The binder covered a patch of a HEAT repeat-containing protein from Hyphomicrobiales where helices met a loop. One helical stretch offered isoleucine, proline and phenylalanine side chains, then ran into an acidic cluster of two aspartates and a glutamate. Another presented a valine and an alanine between an aspartate and an arginine.

Target sequence: MRAVAAETIGKIGQVSVRTALTVALNDSYWQVRQKALQSLGKLRFRGAVAAIIPFLDDELPSLRKDAAAALGEIADPSARDVLVARARDDDPDVRKTVSWALQQIAAR

Starting nanobody (VHH), numbered sequentially along the chain: QLQLVESGGGLVQAGGSMRLSCAASGSIKYYFMGWHRQAPGKQRELVAAIFLGNTNYDDSVKGRFTISRDNTKNTVYLQMNSLKVEDTAVYYCARLYGSTLRAAYWGQGTQVTVSS

Predicted starting complex, target first:
């Protein structure tokens, strides 16, 4: 029972995790939003691209960087033009990460 | 930084309609744009936001107000229908932070006065 329940929870949990992470992008604490961005990128969840894009224009440079990184990890071409628009960010780490993300999109 | 110039405000009777315009000095295509308002004695509050094809509205204006934009004219619009006295405020066009919809900066504002 525990092994079968764990397998079932794991499968249901993967779908729930994607939904929960997408919801967490709207959390009031920036640290939760940051972890959600990072996790959505690691999962390569293309369904989250539209929800990630607004974070390219976040007040905090660390969130802009993490959004660019997530978009580069996902590498969906739909993010290319918005990433290009951010190529001249004031923050050097954001600029570097946007450039990297554009290269990932171009390689796919 | 974009320069933002609002126009279209004025006096209108309750139940009436008004359209505000916001001319930007450059491209708005990849910025979150929107409207805040400030009623007498109150803090500025978000009214509506637009990014690409997506819109967001305060609950108090849903179904009555429509935000739109024309990227070729670098202009944002707010169509306000079924106006109420409580809609009386200075309306500010704003460039918004995408993740929070807080205003990064805004224009000079345009007064909307709704009379009963």
């Amino acid at each position: 029972m525990r092994a079968v329940a764990a397998e079932t929870i794991g499968k249901i949990g993967q779908v729930s995790v994607r939904t929960a992470l997408t919801v967490a992008l709207n959390d009031s604490y920036w640290q939760v939003r940051q972890k959600a961005l990072q996790s959505l990128g690691k999962l390569r969840f293309r369904g989250a691209v539209a929800a990630i894009i607004p974070f390219l224009d976040d007040e905090l440079p660390s969130l802009r960087k993490d959004a660019a990184a997530a978009l580069g990890e996902i590498a969906d071409p739909s993010a290319r033009d918005v990433l290009v628009a951010r190529a001249r960010d004031d923050d050097p780490d954001v600029r570097k990460t946007v450039s990297w993300a554009l290269q990932q999109i171009a390689a796919r | 930084q974009l320069q933002l110039v609002e126009s279209g405000g004025g006096l209108v009777q309750a139940g009436g309609s008004m359209r505000l315009s916001c001319a930007a000095s450059g491209s708005i295509k990849y910025y979150f744009m929107g409207w805040h308002r400030q009623a007498p004695g109150k803090q500025r509050e978000l009214v509506a936001a637009i990014f690409l094809g997506n819109t967001n509205y305060d609950d108090s204006v849903k179904g009555r107000f429509t935000i739109s934009r024309d990227n070729t004219k670098n202009t944002v619009y707010l169509q306000m229908n079924s106006l109420k006295v409580e809609d009386t405020a200075v309306y500010y066009c704003a460039r918004l932070y995408g993740s929070t919809l807080r205003a990064a900066y805004w224009g000079q504002g345009t007064q909307v006065t709704v009379s009963s």

Every structure here was predicted, and every change in binding was scored by a computational model rather than measured.

At the start, the binder's Tyr30 in CDR1 lay against target Asp81, Val82 and Ala85, while its Phe32 (CDR1) and Phe51 (CDR2) met target Pro54 and Ile53, respectively. CDR3 covered the acidic cluster through Arg95, Tyr97, Gly98 and Ser99. Each round made replacements in the incumbent, the best binder so far, and was judged against it.

Round 1 tried G98H, and predicted affinity fell sharply. The binder's Gly98 had shared a main-chain hydrogen bond with target Asp57, but the histidine variant could not be placed with confidence. Glycine permits close approaches and unusual backbone angles, so a side chain may have been hard to accommodate in this setting.

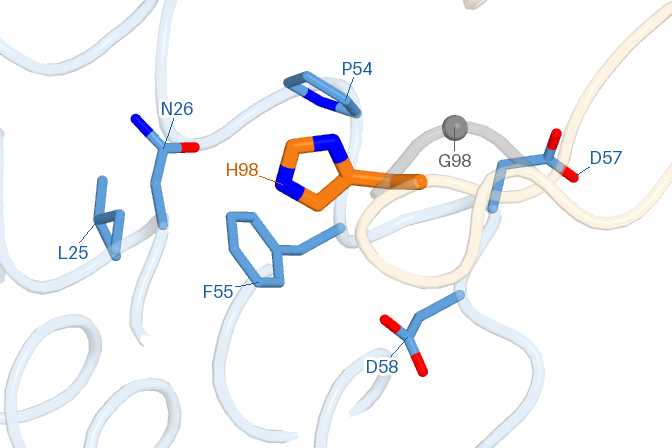
G98H near target Pro54, Phe55, Asp57 and Asp58, with the old side chain gray, the new one orange and target residues blue. Each close-up shows one of several predicted models, with close polar atoms joined by dashes; the text follows the consensus of the predictions, so the two can differ.

Round 2 combined F32D, R95H and G98W, which were predicted to impair binding severely. The binder gave up the ring that rested on target Pro54 and the arginine that formed a salt bridge with target Asp57, while position 98 took on great bulk. No reliable pose emerged, and any of the three could have been responsible.

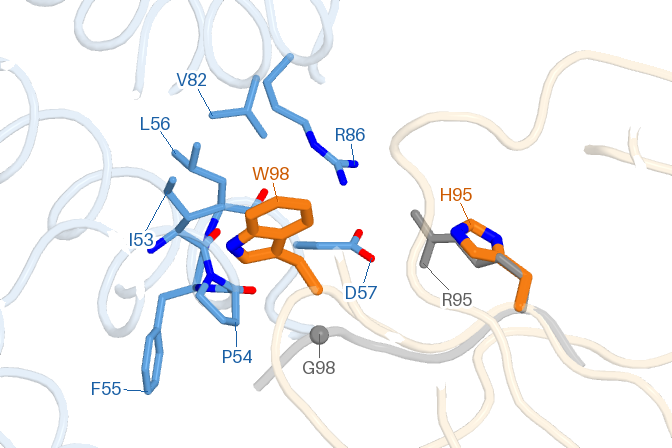
G98W and R95H laid onto the earlier pose, near target Pro54, Asp57 and Arg86.

With Y30H, Y31V and R95M, round 3 was far inferior by the score. Besides its packing, binder Tyr30 had made a backbone hydrogen bond to target Arg86, whereas Tyr31 had only grazed the target. Methionine cannot replace the salt bridge from Arg95 to target Asp57, a plausible cost, though the uncertain pose left the cause open.

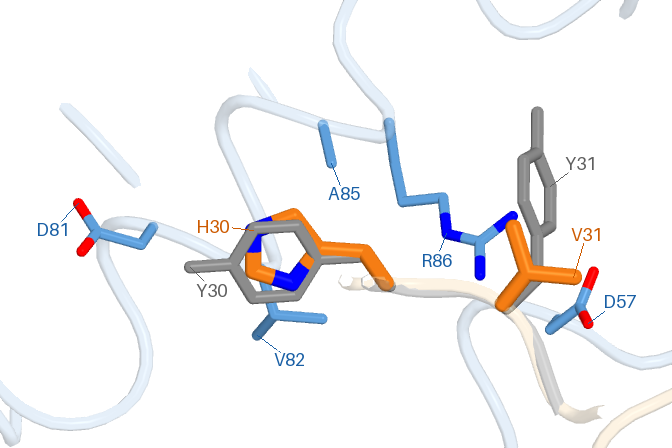
Y30H and Y31V laid onto the earlier pose, beside target Asp81, Val82, Ala85 and Arg86.

In round 4, G98M was predicted to weaken binding greatly. Where glycine had bonded to the backbone of target Asp57, methionine gave no dependable arrangement. Even a flexible side chain apparently fitted poorly at this point in the starting loop.

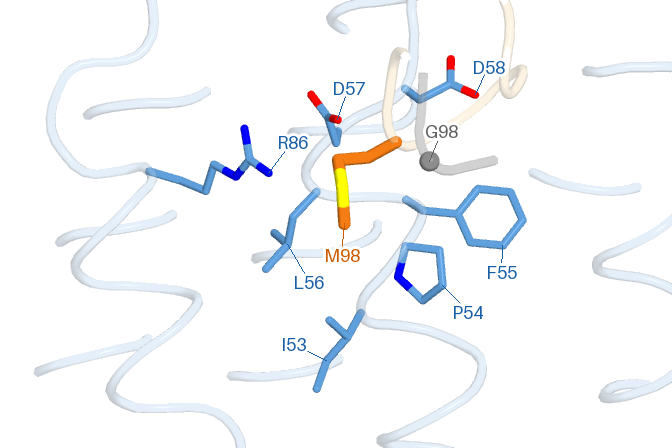
G98M laid onto the earlier pose, among target Pro54, Phe55, Asp57 and Asp58.

Round 5 introduced Y31L, F32I and A104G, and predicted affinity decreased steeply. Of these binder residues, only Phe32 had made firm contact, with target Pro54. Branched isoleucine lacks the flat face that aromatic rings present to proline, and glycine may have loosened CDR3, but the model offered no trustworthy complex in which to check either idea.

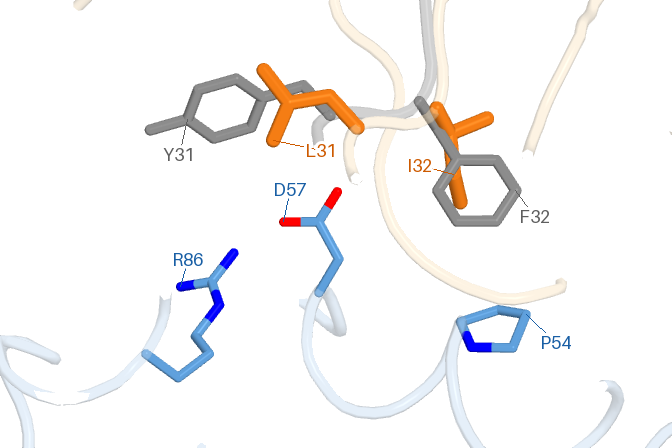
F32I and Y31L with target Pro54, Asp57 and Arg86.

Round 6 brought together F32H, L96V and G98H, and predicted affinity rose. Binder His32 kept the contact with target Pro54 and added packing and hydrogen bonds to Asp57, one involving the backbone. His98 retained the main-chain bond to target Asp57 while settling against it, Pro54 and Phe55. Val96, like the leucine before it, hardly reached the target. Elsewhere, binder Phe51 gained contact with target Pro54, and Ser99 lost its packing on target Phe55 and Asp58.

G98H alone had scored poorly, so its effect evidently depended on its companions. Perhaps His32, both aromatic and polar, anchored the binder in a way that made room for His98, although no single replacement could claim the gain. All three were carried forward in the new incumbent.

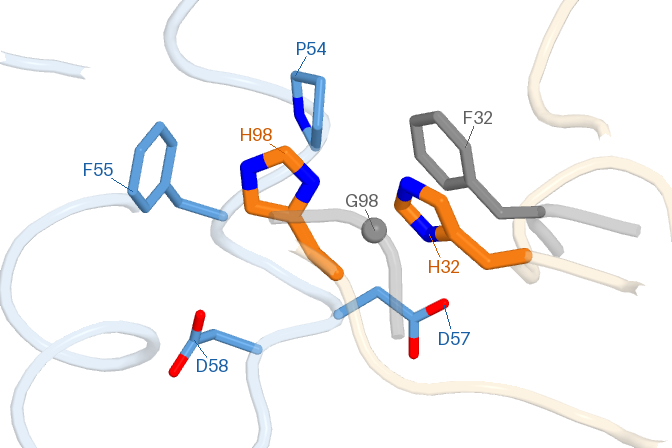
G98H and F32H with target Pro54, Phe55, Asp57 and Asp58.

H98K, in round 7, was predicted to impair binding badly. Lysine preserved the main-chain bond and the contacts with target Pro54 and Phe55, but no longer packed against Asp57. A positive charge might seem suited to this acidic neighbourhood, yet no salt bridge appeared, suggesting that the ring's shape mattered more.

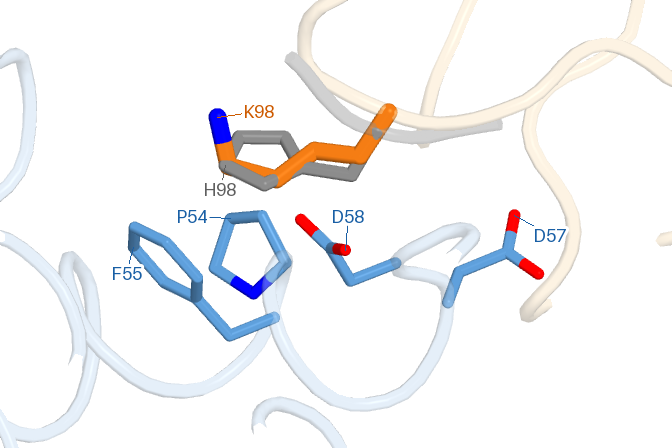
H98K beside target Pro54, Phe55 and Asp57.

Round 8 tested H98M, and predicted affinity fell a long way. Histidine had fitted against target Pro54, Phe55 and Asp57, whereas the methionine variant found no convincing placement. Hydrophobic bulk of similar size seemed a poor substitute for a flat, polar ring.

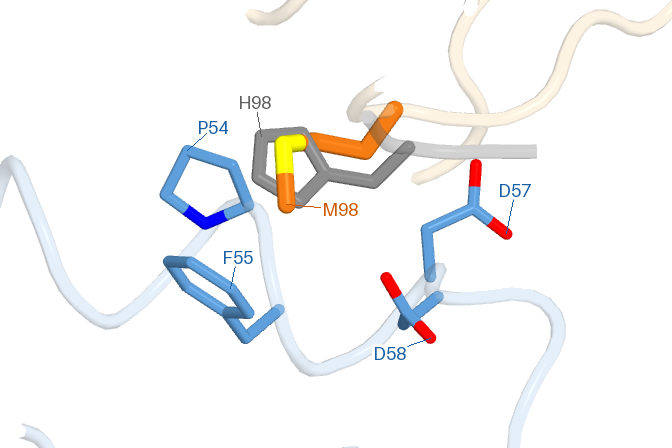
H98M beside target Pro54, Phe55 and Asp57.

The replacements of round 9, F51Y, V96A and Y97W, left the design much inferior by the score. They added a hydroxyl to the binder ring facing nonpolar target Ile53 and Pro54, shortened position 96, and enlarged the ring lying on target Glu59. The resulting pose was too uncertain to show which was costly.

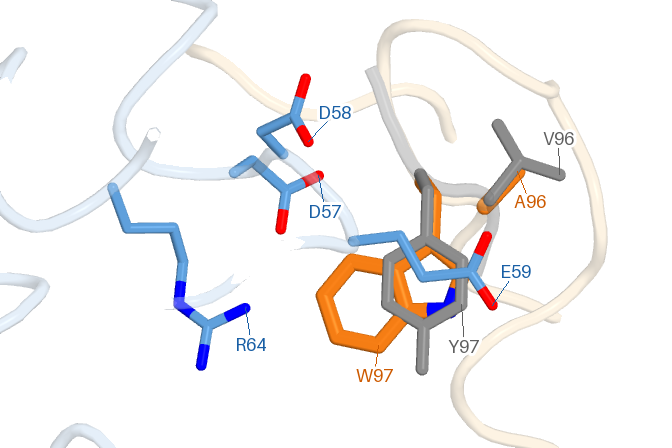
Y97W and V96A near target Asp57, Asp58, Glu59 and Arg64.

Round 10 made R102H, and predicted affinity was essentially unchanged. The incumbent's Arg102 formed a salt bridge with target Glu59. Histidine made a hydrogen bond there instead, and binder Thr100 gained one to the same glutamate, which may have compensated. The incumbent kept its arginine.

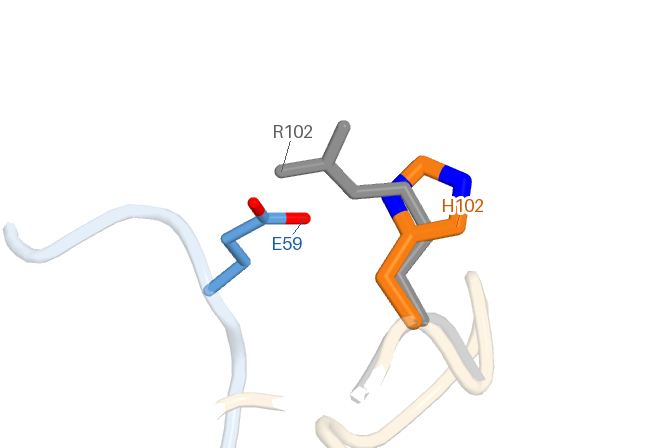
R102H with target Glu59.

In round 11, H32K, F51R and Y97K were predicted to weaken binding drastically. Three binder rings that had covered target Ile53, Pro54, Asp57 and Glu59 became long, positively charged chains, and no credible complex resulted. Complementing the site's negative charge apparently could not make up for the lost ring contacts.

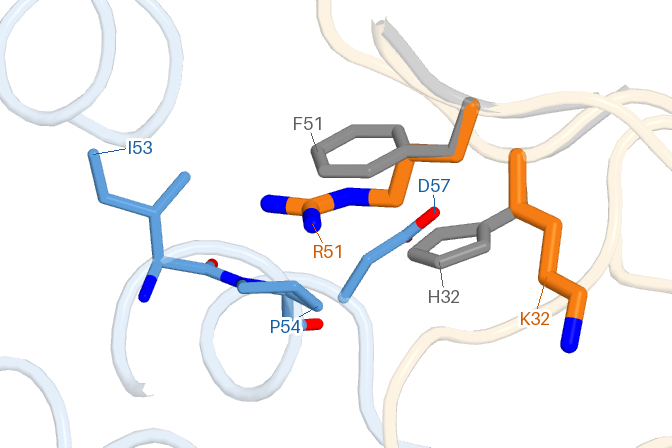
F51R and H32K laid onto the earlier pose, by target Ile53, Pro54 and Asp57.

Round 12 tried F51M alone, and predicted affinity decreased. Phenylalanine had rested on target Ile53 and Pro54, but methionine held no lasting contact, and a new hydrogen bond from binder Thr100 to target Glu59 did not make up the difference. This hydrophobic spot seemed to prefer a broad, rigid side chain.

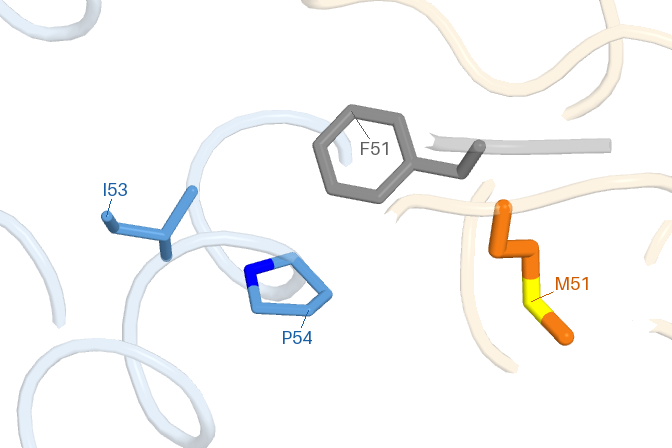
F51M with target Ile53 and Pro54.

Y30F, V96G and Y97F followed in round 13, where predicted affinity fell heavily. The binder rings facing target Val82 and Glu59 each lost a hydroxyl, and position 96 lost its side chain. The variant could not be positioned reliably. Val96 had scarcely met the target, so any cost there may have come through the shape of CDR3.

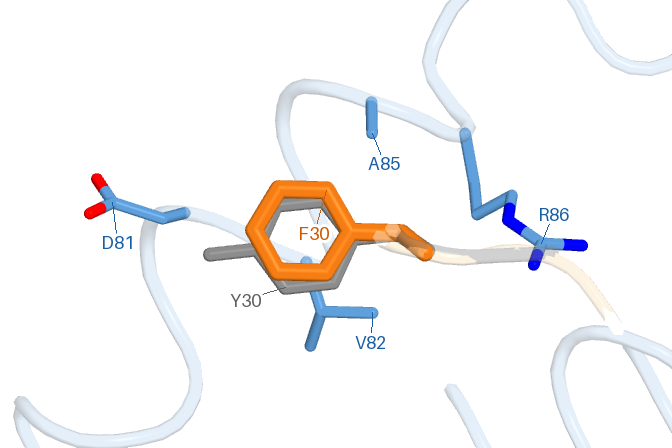
Y30F laid onto the earlier pose, against target Asp81, Val82, Ala85 and Arg86.

Round 14 paired Y30F and Y97F with H98G and was far inferior by the score. Both phenylalanines kept the packing of the tyrosines they replaced. Gly98 still bonded to the backbone of target Asp57 but lost histidine's packing on target Pro54, Phe55 and Asp57, making it the likeliest cause, though it was not isolated.

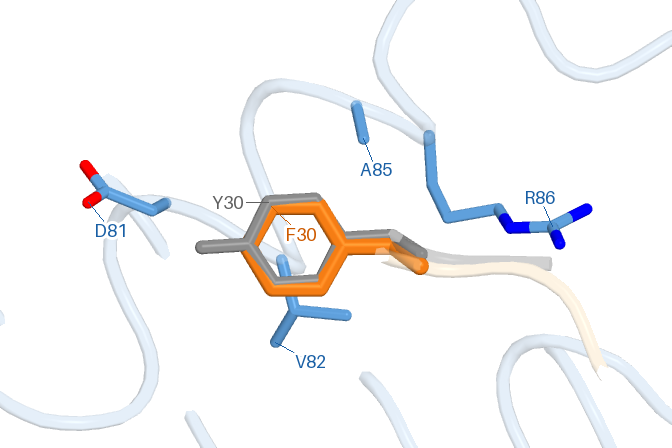
Y30F with target Asp81, Val82, Ala85 and Arg86.

For round 15, Y31F, F51V and R102Y were predicted to impair binding greatly. In the incumbent, Tyr31 leaned on target Arg86, Phe51 on target Ile53 and Pro54, and Arg102 paired with target Glu59. Valine's short reach and the lost charge could both have hurt, but the modelled placement was too doubtful to tell.

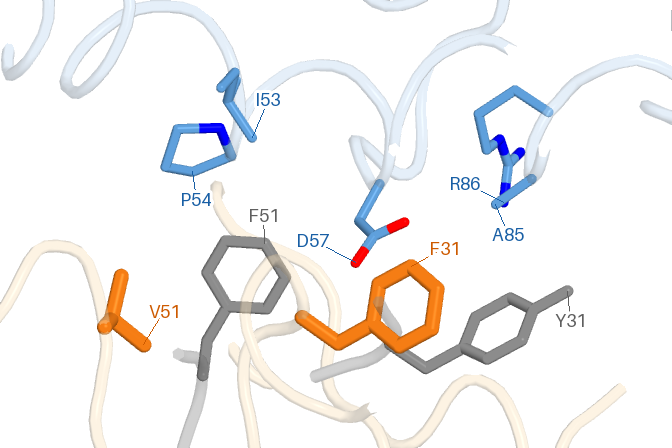
Y31F and F51V near target Ile53, Pro54 and Arg86.

Round 16 examined Y97F by itself, and predicted affinity held about level. Either ring lay against target Glu59, so the hydroxyl appeared dispensable. This pointed toward the other replacements as the source of the losses in rounds 13 and 14. Tyr97 stayed in the incumbent.

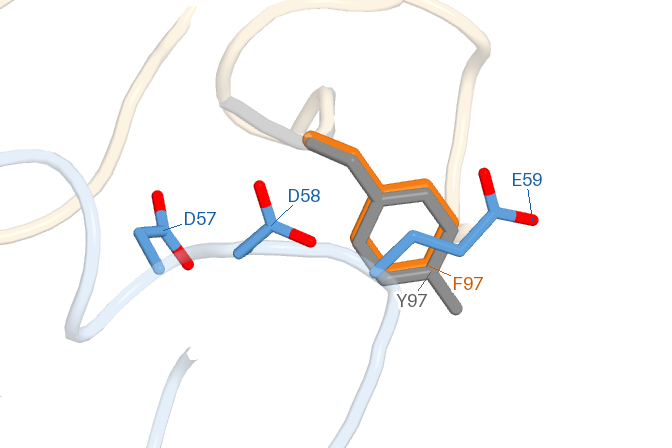
Y97F with target Asp57, Asp58 and Glu59.

Round 17 applied Y31L, H32F and H98G, and predicted affinity decreased markedly. Binder Leu31 made no stable contact, Phe32 touched target Pro54 and Asp57 without histidine's hydrogen bonds, and Gly98 kept only its main-chain bond. Ser99 regained its packing on target Phe55 and Asp58, while Phe51 lost target Pro54. The drift back toward the starting contacts supported the idea that the two histidines mattered.

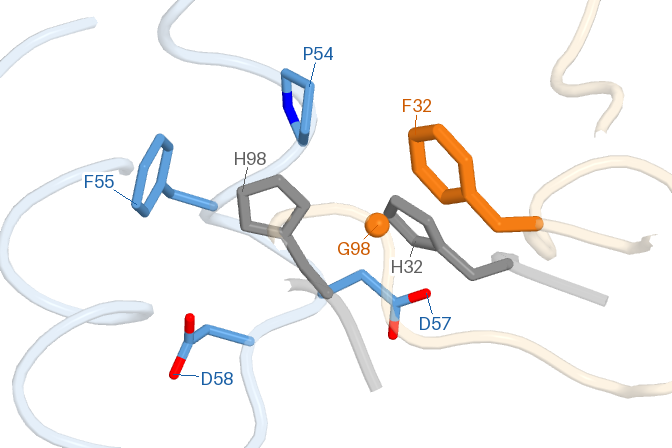
H98G and H32F with target Pro54, Phe55, Asp57 and Asp58.

In round 18, Y31L, H32W and L101G were predicted to weaken binding. Binder Trp32 kept the packing on target Pro54 and Asp57 and the backbone hydrogen bond, but lacked histidine's other bond to Asp57, and His98 lost its main-chain bond to that residue. Leu31 left target Arg86 and only brushed Asp57, while position 101 had no persistent contact either way. The larger ring may have disturbed the bonding around the aspartate.

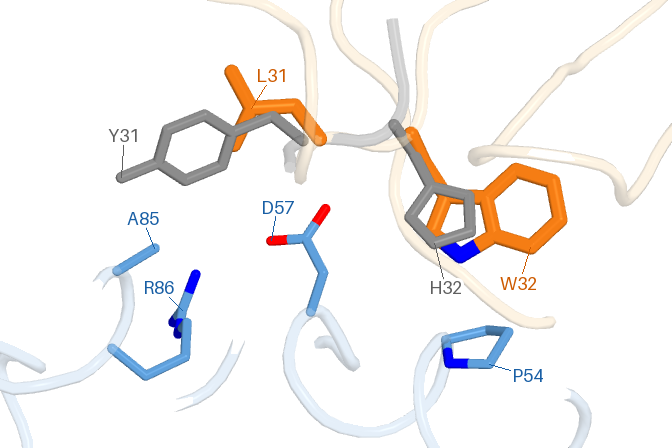
H32W and Y31L near target Pro54, Asp57 and Arg86.

Round 19 made Y31I, which was predicted to strengthen binding. Tyrosine had lain against target Arg86, whereas isoleucine packed against target Asp57, and binder His98 gained contact with target Asp58. Leucine had made little or no contact here, albeit alongside other replacements, so branching close to the backbone may have given the better fit. Ile31 joined the incumbent.

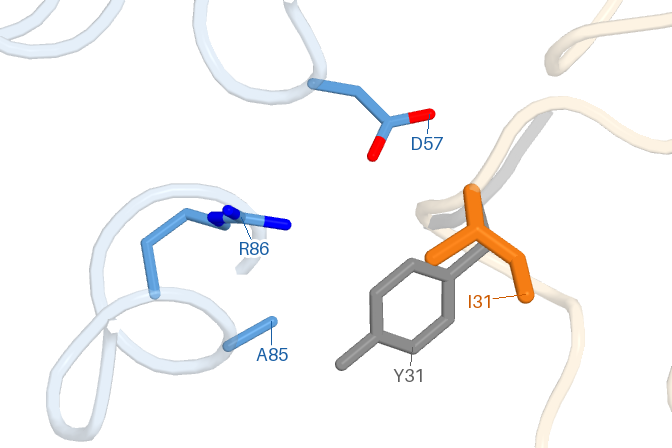
Y31I with target Asp57, Ala85 and Arg86.

The best design overall carried Y31I, F32H, L96V and G98H. It was far superior to the start by the score, and its interface was predicted with moderate confidence.

Final sequence: QLQLVESGGGLVQAGGSMRLSCAASGSIKYIHMGWHRQAPGKQRELVAAIFLGNTNYDDSVKGRFTISRDNTKNTVYLQMNSLKVEDTAVYYCARVYHSTLRAAYWGQGTQVTVSS

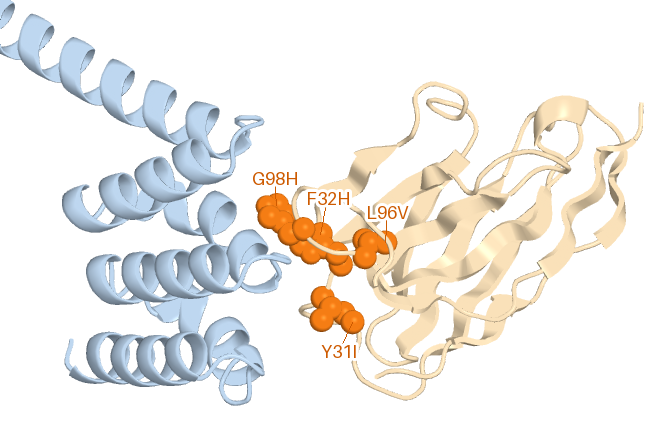
The whole final complex, with the target pale blue, the binder pale orange and side chains that differ from the start as orange spheres.

The predictions favored a binder that surrounded target Asp57 and covered the neighbouring Pro54. That meant compact, polar rings at binder positions 32 and 98, adopted together with Val96, and isoleucine at 31. Arg95 supplied a salt bridge to target Asp57 despite lying near the like-charged target Arg86, though it was never replaced alone. On the flanks, the predictions favored phenylalanine at 51 over target Ile53 and Pro54, and the best design kept Tyr30 on target Asp81, Val82 and Ala85, and Ser99 hydrogen-bonded to target Asp58. Target Glu59 was more accommodating, accepting tyrosine or phenylalanine at binder position 97 and arginine or histidine at 102.

The predictions argued against trading the contact rings for flexible or charged chains, even on this acidic surface, and against adding a side chain at position 98 of the starting binder without supporting changes nearby.